Mutating an antibody Fv against an FeS cluster biogenesis domain-containing protein

An aspartate in a surface loop, with both acidic and basic antibody side chains gathered near it, was the most distinctive residue of this site. The target was an FeS cluster biogenesis domain-containing protein from the Parcubacteria group, possibly a single domain of it. Nothing was measured at the bench: every structure and outcome here was computed.

Target sequence: MTFFVADDAFDYIVEARNNAGKQHCDYMRVYIREDVKSCCGPAYGFEFAEYSEPQDYYLPFEKRGVGILRVLIDPKWKDILNNVEIVLVDMPMVPMGKGLKIKNPNVRSKCACGN

Starting Fv: VH: EVQLQQSGAELVRAGSSVKMSCKASGYTFTKYEMNWVKQRPGQGLEWIGYILPSTDYIKYNEKFKGKTTLTVDKSSSTAYMQLRSLTSEDSAVYFCARYNEDLLGGALDYWGQGTTLTVSS VL: DIQMTQTTSSLSASLGDRVTISCRASQDIKDPLNWYQQKPDGTVKLLIYYASRLYSGVPSRFSGSGSGTDYSLTISNLEQEDIATYFCQQSINKPLTFGGGTKLEIK

Backbone model:
């Protein structure tokens, strides 16, 4: 399984963990939100977690001078989350002015609502 | 240079409490979890738990809940472990150790010299 | 909890030998597997982290290998200073757990 984290997204995630007081969480779980309908493809979730499960895909990323990010993915999401990239994008309406987005090559169709 | 200096050996009566210290130097104390490990004579190593000084978050090994209290003093870069209701089973060497998650997968990269606790009946 | 097993509790070898110490986990631990050396005076040092990465300042005659549930520490060209007990330890999940240790003696 392959997975990518953009350089500036890496820095953002580390800072977000610190700002949330989640430094004790060794992992970030990336998943598909099953409780949310989206007209523009999958709704993604990001959650800091203390523990991994034996079946998880374990994807470590290191950046010298910044730290280590340990991504966990449940195998049930293997096909939909393969080859995706976490990127940082401008979000002027949020306090940080930025947010995370998933670039997903496995989802190609245009959204019915015009996105 | 990273150093963890532990308090001296303790001889205490059963039923009492003891508090031992681990003074850290040579690194940013609040950045790393401080872990505690028990070693009884001729036996392996048991993880007791950790405290993260930046948030005061504590995780105990379930076996040591109720037996131990972990605290820190950030101004002196010192971690403490208190053991209560001591029995002969608590006679051991106790280590503090820094958990470095900047190493891939995480590891206990610096250890104190150990504090020997002897519990007398 | 993840159990770590070192089936060999003690080992005798000669100076200059190559020795291998084994460690098995009760489940797949994904490579966060560390090796520690405890000298006879009780001091503990990290040797290998993440299964095979050599910690800074550790002599290159130490090496680690393995994956999944099976891991090993190899000491090539054994020296007198290598008299110690060696512990494996997993870092994939808390509680952190250690193998029972392998005591190495030089005959």
């Amino acid at each position: 399984m392959t997975f990518f984290v953009a350089d500036d997204a890496f820095d953002y995630i580390v800072e977000a963990r610190n700002n949330a007081g989640k430094q004790h969480c060794d992992y970030m779980r990336v998943y598909i939100r099953e409780d949310v309908k989206s007209c523009c493809g999958p709704a993604y979730g990001f959650e800091f977690a203390e523990y991994s499960e034996p079946q998880d895909y374990y994807l470590p990323f290191e950046k010298r001078g910044v730290g280590i990010l340990r991504v966990l993915i449940d195998p049930k999401w293997k096909d939909i989350l393969n080859n995706v990239e976490i990127v940082l994008v401008d979000m002027p309406m949020v306090p940080m002015g930025k947010g995370l987005k998933i670039k997903n090559p496995n989802v190609r169709s245009k959204c019915a609502c015009g996105n | 240079e990273v150093q963890l200096q532990q308090s001296g050996a303790e001889l205490v009566r059963a039923g009492s409490s003891v508090k031992m210290s681990c003074k850290a130097s040579g690194y940013t104390f609040t950045k790393y979890e401080m872990n505690w490990v028990k070693q009884r004579p001729g036996q392996g190593l048991e993880w007791i738990g950790y405290i993260l000084p930046s948030t005061d978050y504590i995780k105990y090994n379930e076996k040591f809940k109720g037996k131990t209290t972990l605290t820190v003093d950030k101004s002196s870069s010192t971690a403490y472990m208190q053991l209560r209701s001591l029995t002969s089973e608590d006679s051991a060497v106790y280590f503090c150790a820094r958990y470095n998650e900047d190493l891939l997968g995480g590891a206990l990269d610096y250890w104190g010299q150990g504090t020997t606790l002897t519990v007398s009946s | 909890d993840i159990q770590m097993t070192q089936t060999t509790s003690s080992l005798s070898a000669s100076l200059g030998d190559r020795v291998t110490i084994s460690c098995r986990a009760s489940q797949d631990i994904k490579d966060p597997l560390n090796w520690y050396q405890q000298k006879p005076d009780g001091t503990v040092k990290l040797l290998i982290y993440y299964a095979s990465r050599l910690y800074s300042g550790v002599p290159s005659r130490f090496s680690g290998s393995g994956s999944g549930t099976d891991y090993s520490l190899t000491i090539s060209n054994l020296e007198q200073e290598d008299i110690a007990t060696y512990f494996c330890q997993q870092s994939i999940n808390k509680p952190l757990t250690f193998g029972g240790g392998t005591k190495l003696e030089i005959k």

Residues were numbered sequentially along each chain, without an antibody numbering scheme. At the start, the target's aspartate, D26, lay close to heavy-chain E33 and E101 and formed a salt bridge with light-chain K94. The heavy chain also reached target Q23, H24, E50, Y51, P60, I68 and R70, while light-chain K30, P32, Y50 and I92 surrounded target Y58. Each candidate was made from the incumbent, the best design up to that point, and compared with it.

1. With heavy-chain Y50F and E101L, the candidate ranked better and became the incumbent. In CDR-H2, the tyrosine had only grazed target H24 and E50, whereas phenylalanine packed against H24. In CDR-H3, the glutamate had formed a salt bridge with target R70 but also sat near the like charge of D26. Leucine gave up the bridge, packed on D26 and kept the hydrogen bond from its own backbone to R70. Light-chain K30 lost a hydrogen bond to the target D56 backbone. Relieved repulsion and closer packing may have outweighed the losses, though neither mutation was tested alone.

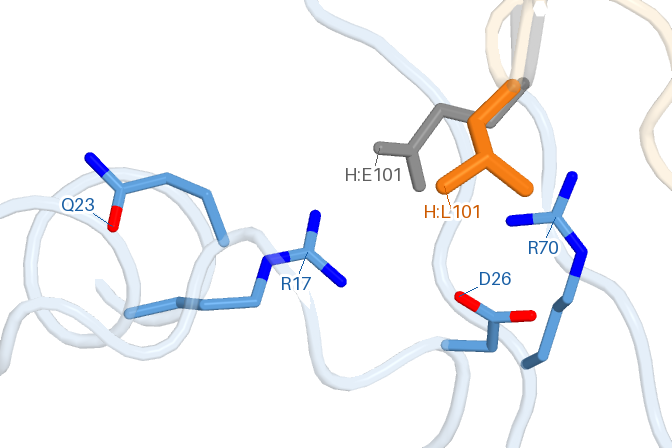
Heavy-chain E101L near target R17, Q23, D26 and R70, with the old side chain in gray, the new one in orange and target residues in blue, as in all the close-ups. The close-ups each come from a single predicted structure, whose polar contacts are dashed; the text goes by what most predictions agree on, which may be fewer bonds.

2. Heavy-chain Y57H, light-chain K30S and light-chain K94A together had a strongly negative predicted effect. The complex could not be modelled reliably, so only the former contacts offered clues. Heavy-chain Y57 had packed on target H24 and hydrogen-bonded to E50. Light-chain K30 had reached target Y58 and the P54 backbone, and light-chain K94 had paired with D26. All three replacements were shorter, which probably weakened several anchors at once.

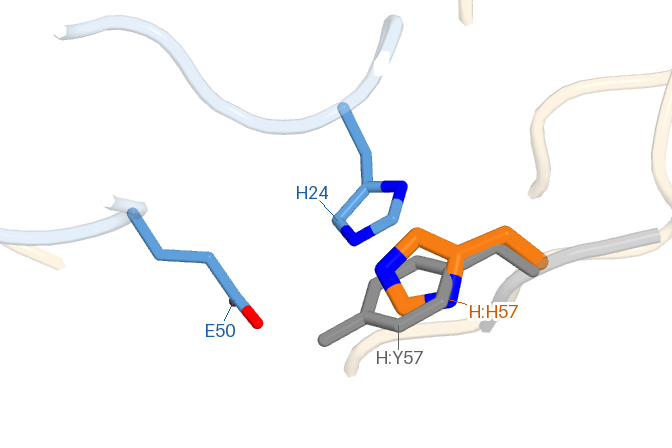
Heavy-chain Y57H near target H24 and E50, with the variant laid onto the earlier design's pose.

3. The candidate carrying heavy-chain G106D and light-chain Y50W ranked worse. Where the CDR-H3 glycine had scarcely met target R70, aspartate formed a salt bridge, but it also brought negative charge close to D26. In CDR-L2, tryptophan packed on target P60 instead of Y58. Heavy-chain L104 lost its contact with P60, and light-chain P32 lost its contact with Y58. The added repulsion, the disturbed packing or both may have cost more than the bridge supplied.

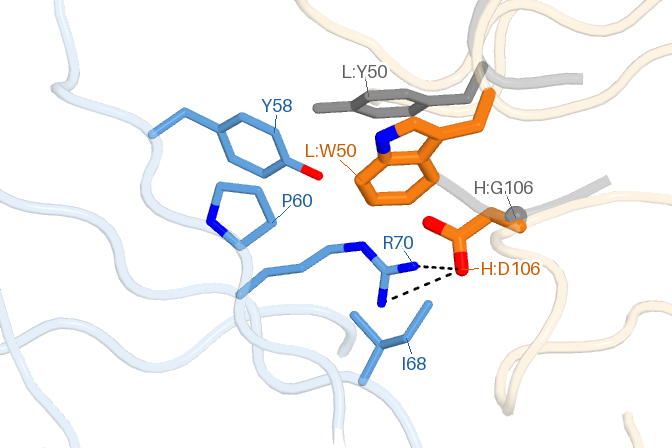
Light-chain Y50W and heavy-chain G106D with target Y58, P60, I68 and R70.

4. For heavy-chain D56G with light-chain Y50N, the predicted effect was positive, and both mutations passed into the incumbent. Heavy-chain position 56, in CDR-H2, had no lasting target contact before or after. The light-chain asparagine gave up the tyrosine's packing on target Y58, while the backbone of light-chain S91 gained a hydrogen bond to target R70. These contacts did not clearly explain the gain. Removing an acid near an acid-rich surface, or loosening the loop with glycine, might have contributed.

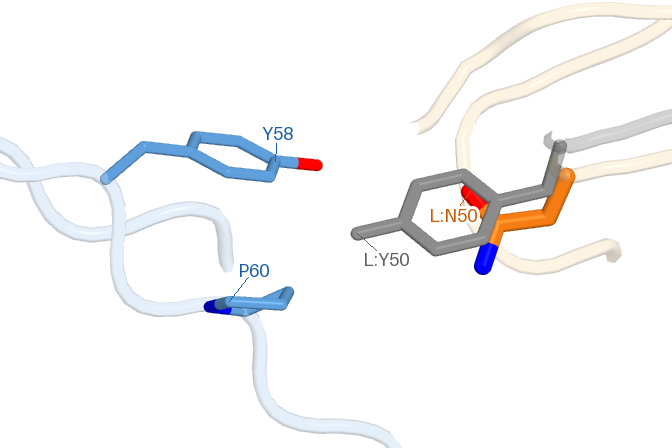
Light-chain Y50N beside target Y58 and P60.

5. Combining heavy-chain L52Y with light-chain R53G and S91Y gave a candidate expected to be a much weaker binder. Its placement on the target was uncertain. In the incumbent, heavy-chain L52 had packed on target Q23, light-chain R53 had formed a salt bridge with E62, and the light-chain S91 backbone had bonded to R70. Glycine could not keep the bridge, and a tyrosine in place of the small CDR-L3 serine may have crowded the interface, but the causes could not be separated.

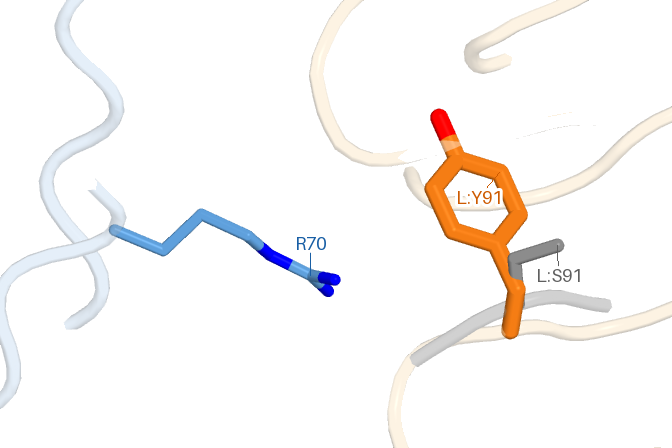
Light-chain S91Y near target R70.

6. Heavy-chain L52R plus L101W ranked far worse, and no dependable bound structure emerged. Heavy-chain L52 had rested on target Q23, while heavy-chain L101 by then made only glancing contact with Q23, D26 and I68. Arginine put a charge into a packing position, and tryptophan brought a broad, rigid ring to a largely polar patch. Either could have been a poor fit.

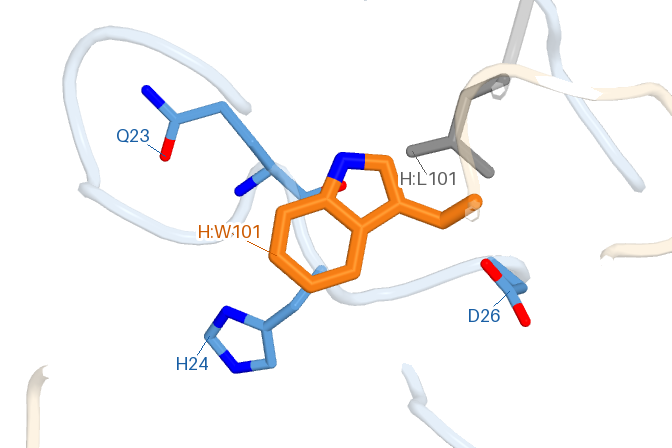
Heavy-chain L101W with target Q23, H24 and D26.

7. Heavy-chain E33R and L101R, together with light-chain N50Y, produced a candidate expected to be a stronger binder, and it replaced the incumbent. In CDR-H1, the glutamate had faced the like charge of target D26. Arginine there formed a salt bridge with D26, packed on H24 and hydrogen-bonded to the Q23 and H24 backbone. Heavy-chain R101, replacing a loosely engaged leucine, also bridged to D26 and bonded to the D26 and I68 backbone. Its own backbone bonded to target R70, although its charge lay near R17 and R70. The restored light-chain Y50 packed on target Y58 again.

Elsewhere, heavy-chain L52 gained packing on target H24, light-chain N93 gained packing on Y51, and heavy-chain L103 made a backbone bond to R70 as light-chain S91 lost its own. Arginine can donate hydrogen bonds to a carboxylate and nearby carbonyls at once, which plausibly suited this loop, though the credit belonged to the three mutations jointly.

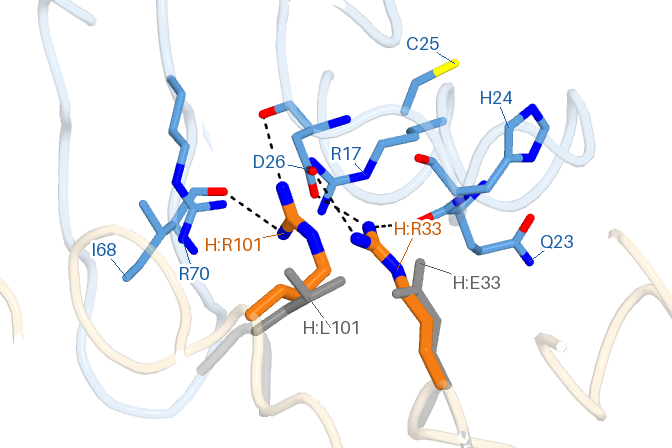
Heavy-chain L101R and E33R among target R17, Q23, H24, C25, D26, I68 and R70.

8. The predicted effect of heavy-chain D102I and L103T was strongly negative. The CDR-H3 aspartate had only brushed target G67 and I68, and isoleucine made a backbone-to-backbone hydrogen bond with G67. Threonine lost the leucine's backbone bond to target R70 and lay loosely by G65 and G67. Heavy-chain R101 also lost its backbone bond to R70, and heavy-chain L104 and L52 came off target P60 and H24, respectively. New contacts, including a backbone bond from heavy-chain G105 to R70, evidently did not compensate. Two adjacent beta-branched residues may have reshaped the loop.

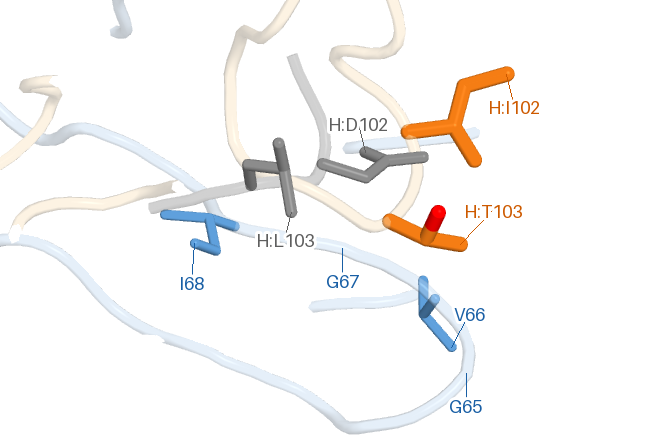
Heavy-chain D102I and L103T beside target G65, V66, G67 and I68.

9. A candidate with heavy-chain R33T and light-chain R53K and K94I ranked far worse. Threonine still packed on target H24 and isoleucine on Y51, but both salt bridges from these positions to D26 disappeared, as did their hydrogen bonds to the target backbone. Heavy-chain R101 lost its bonds to the D26 and I68 backbone and to R70, gaining one to the Q23 backbone. Light-chain position 53 went from marginal contact with target E62 to no steady contact. Stripping positive charge from around D26 was the likeliest cause.

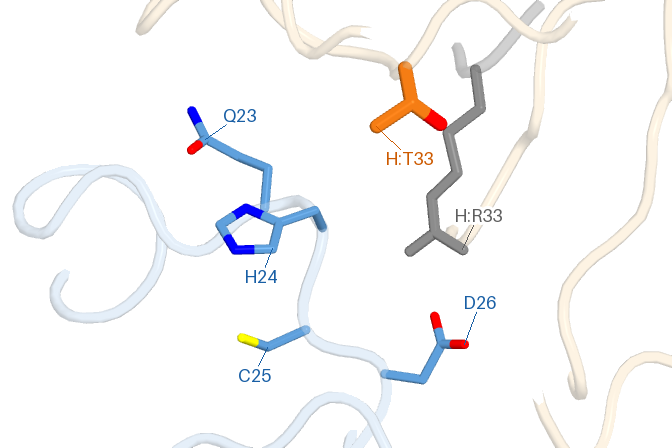
Heavy-chain R33T with target Q23, H24, C25 and D26.

10. Heavy-chain L52Y and light-chain Q27F were expected to make a weaker binder. Tyrosine packed on target Q23 and H24 just as leucine had. In CDR-L1, the glutamine's faint contact with target P54 vanished with phenylalanine, and light-chain K30 gained a hydrogen bond to the target E53 backbone. Neither ring found a new partner, but the contacts gave no clear reason for the decline.

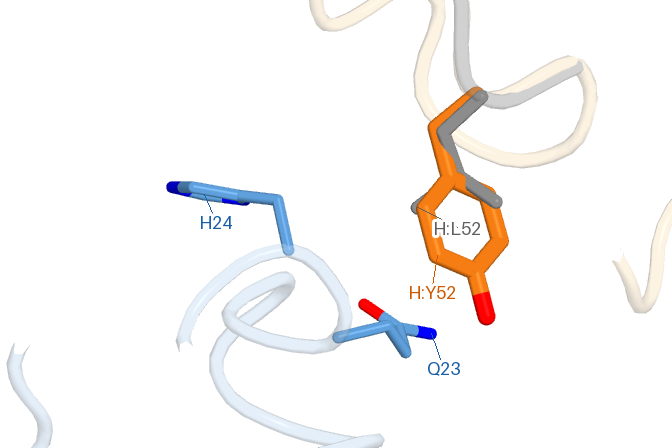
Heavy-chain L52Y against target Q23 and H24.

11. With heavy-chain L104K and light-chain K30F, the ranking was far worse. The CDR-H3 leucine had covered the nonpolar target residues P60 and I68. Lysine kept I68 but exchanged P60 for E62, without forming a salt bridge. The CDR-L1 phenylalanine stayed on target Y58 but could not make the lysine's hydrogen bond to the P54 backbone. Heavy-chain R101 also lost its bonds to the D26 and I68 backbone, suggesting that the disturbance spread beyond the mutated positions.

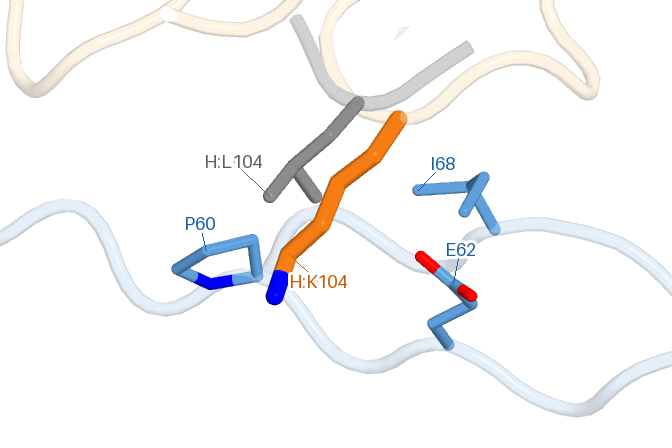
Heavy-chain L104K near target P60, E62 and I68.

12. Heavy-chain Y57Q and Y99N, combined with light-chain K30F, had a large negative predicted effect. The modelled binding position was too uncertain to read. Heavy-chain Y57 had spanned target H24 and E50, and light-chain K30 had bonded to the P54 backbone while lying on Y58. Heavy-chain Y99 had hardly reached D26, though it might have supported CDR-H3. As in candidate 2, heavy-chain Y57 and light-chain K30 were removed together, leaving their separate roles unresolved.

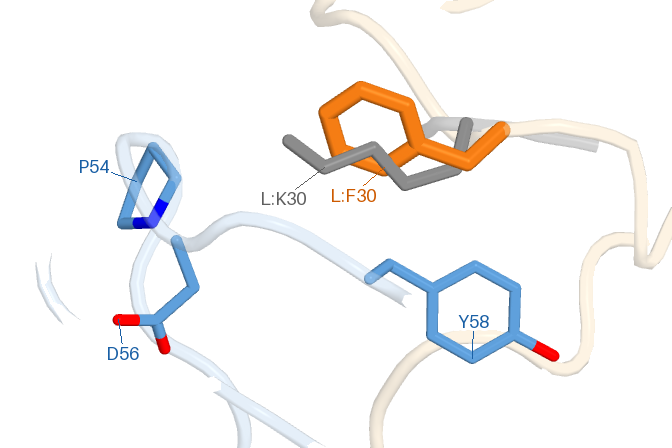
Light-chain K30F near target P54, D56 and Y58.

13. The pair heavy-chain D102N and light-chain K30Y ranked worse. Asparagine remained at the fringe of target G67 and I68, like the aspartate. Tyrosine kept the lysine's contacts with target Y58 and the P54 backbone and added a hydrogen bond to the D56 backbone. However, heavy-chain R101 lost its bond to the D26 backbone. That loss, or the removal of a positive charge near target D56, may have outweighed the new bond.

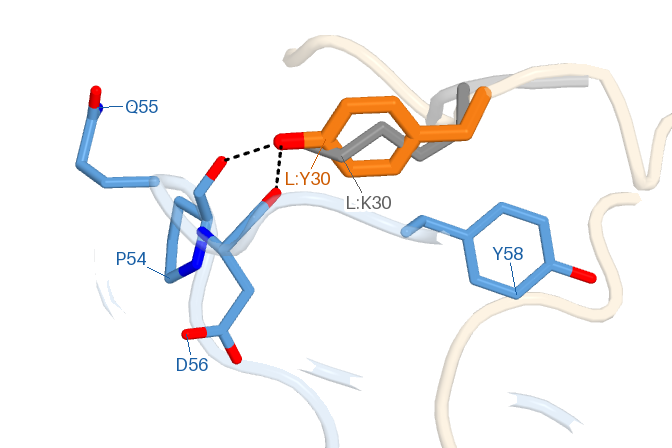
Light-chain K30Y with target P54, Q55, D56 and Y58.

14. Heavy-chain R33Y and R101W with light-chain P32H gave a much weaker predicted binder. Tyrosine kept the packing on target H24 and the bond to the Q23 backbone, but offered D26 only a neutral hydrogen bond. Tryptophan packed on target R17 and kept none of the arginine's bonds. The CDR-L1 histidine packed on target Y58 as proline had and added a hydrogen bond, while light-chain I92 and K94 lost their packing on Y58 and Y51, respectively. Aromatic rings appeared to be poor substitutes for charge around D26.

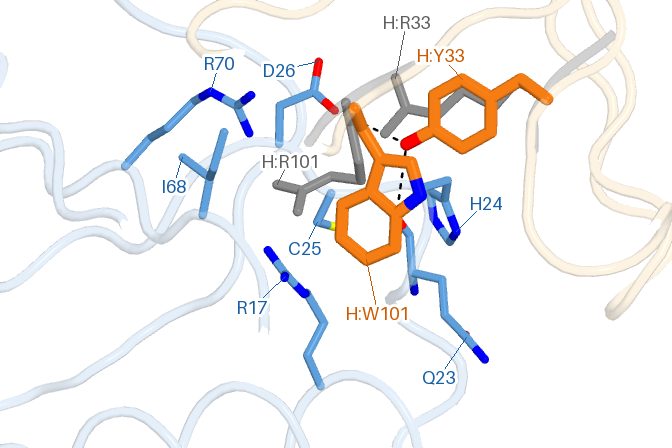
Heavy-chain R101W and R33Y among target R17, Q23, H24, C25, D26, I68 and R70.

15. For heavy-chain Y57N and L104F, the predicted effect was strongly negative. Asparagine packed on target H24 and hydrogen-bonded to it, but no longer bonded to E50 as the longer tyrosine had. Phenylalanine retained target P60 and I68 and extended to E62. Heavy-chain R33 lost its bond to the H24 backbone. The missing link to E50 or the added bulk in CDR-H3 could have been responsible.

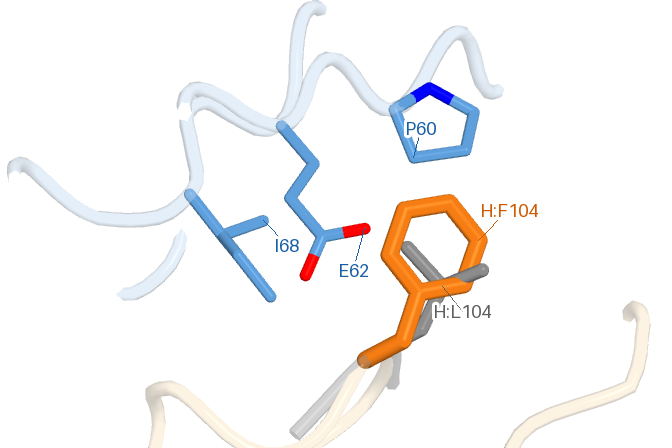
Heavy-chain L104F with target P60, E62 and I68.

Candidate 7 remained the best design. It ranked far better than the start and had a confidently predicted interface. It carried heavy-chain E33R, Y50F, D56G and E101R, and its light chain had returned to the starting sequence.

Final Fv: VH: EVQLQQSGAELVRAGSSVKMSCKASGYTFTKYRMNWVKQRPGQGLEWIGFILPSTGYIKYNEKFKGKTTLTVDKSSSTAYMQLRSLTSEDSAVYFCARYNRDLLGGALDYWGQGTTLTVSS VL: DIQMTQTTSSLSASLGDRVTISCRASQDIKDPLNWYQQKPDGTVKLLIYYASRLYSGVPSRFSGSGSGTDYSLTISNLEQEDIATYFCQQSINKPLTFGGGTKLEIK

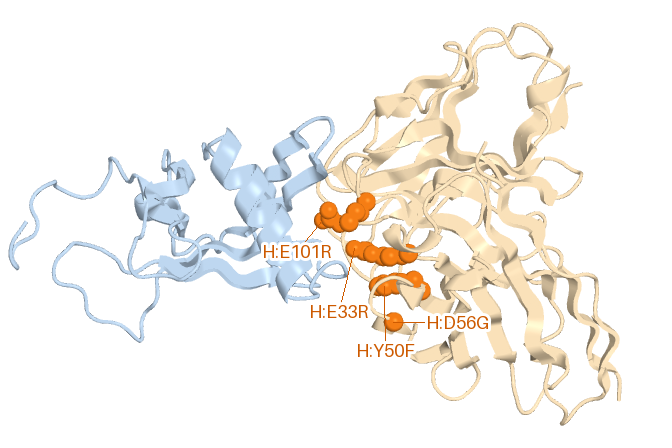
The whole final complex, with the target in pale blue, the binder in pale orange and side chains that differed from the start as orange spheres.

Since every candidate combined mutations, preferences at single positions remained inferences. The predictions most clearly favored long, positive side chains around target D26: heavy-chain R33 and R101 and light-chain K94, each of which also bonded to the target backbone. Beside them, they favored heavy-chain F50, L52 and Y57 packed on target H24, with heavy-chain Y57 and K59 reaching E50. Target P60 and I68 were best served by leucine at heavy-chain position 104, and R70 by backbone hydrogen bonds from CDR-H3. Target Y58 was cradled by light-chain K30, P32, Y50 and I92, although the tyrosine appeared dispensable in one candidate, and light-chain N93 held target Y51 and S52.

The predictions disfavored acids near target D26, even those that could pair with R70, and neutral replacements for the arginines and lysine around it. Candidates that shortened heavy-chain Y57, replaced light-chain K30, altered heavy-chain positions 102 to 104 or enlarged heavy-chain L52 all ranked worse. An extra local contact was generally a poor trade when the hydrogen bonds of the heavy-chain arginines were disturbed.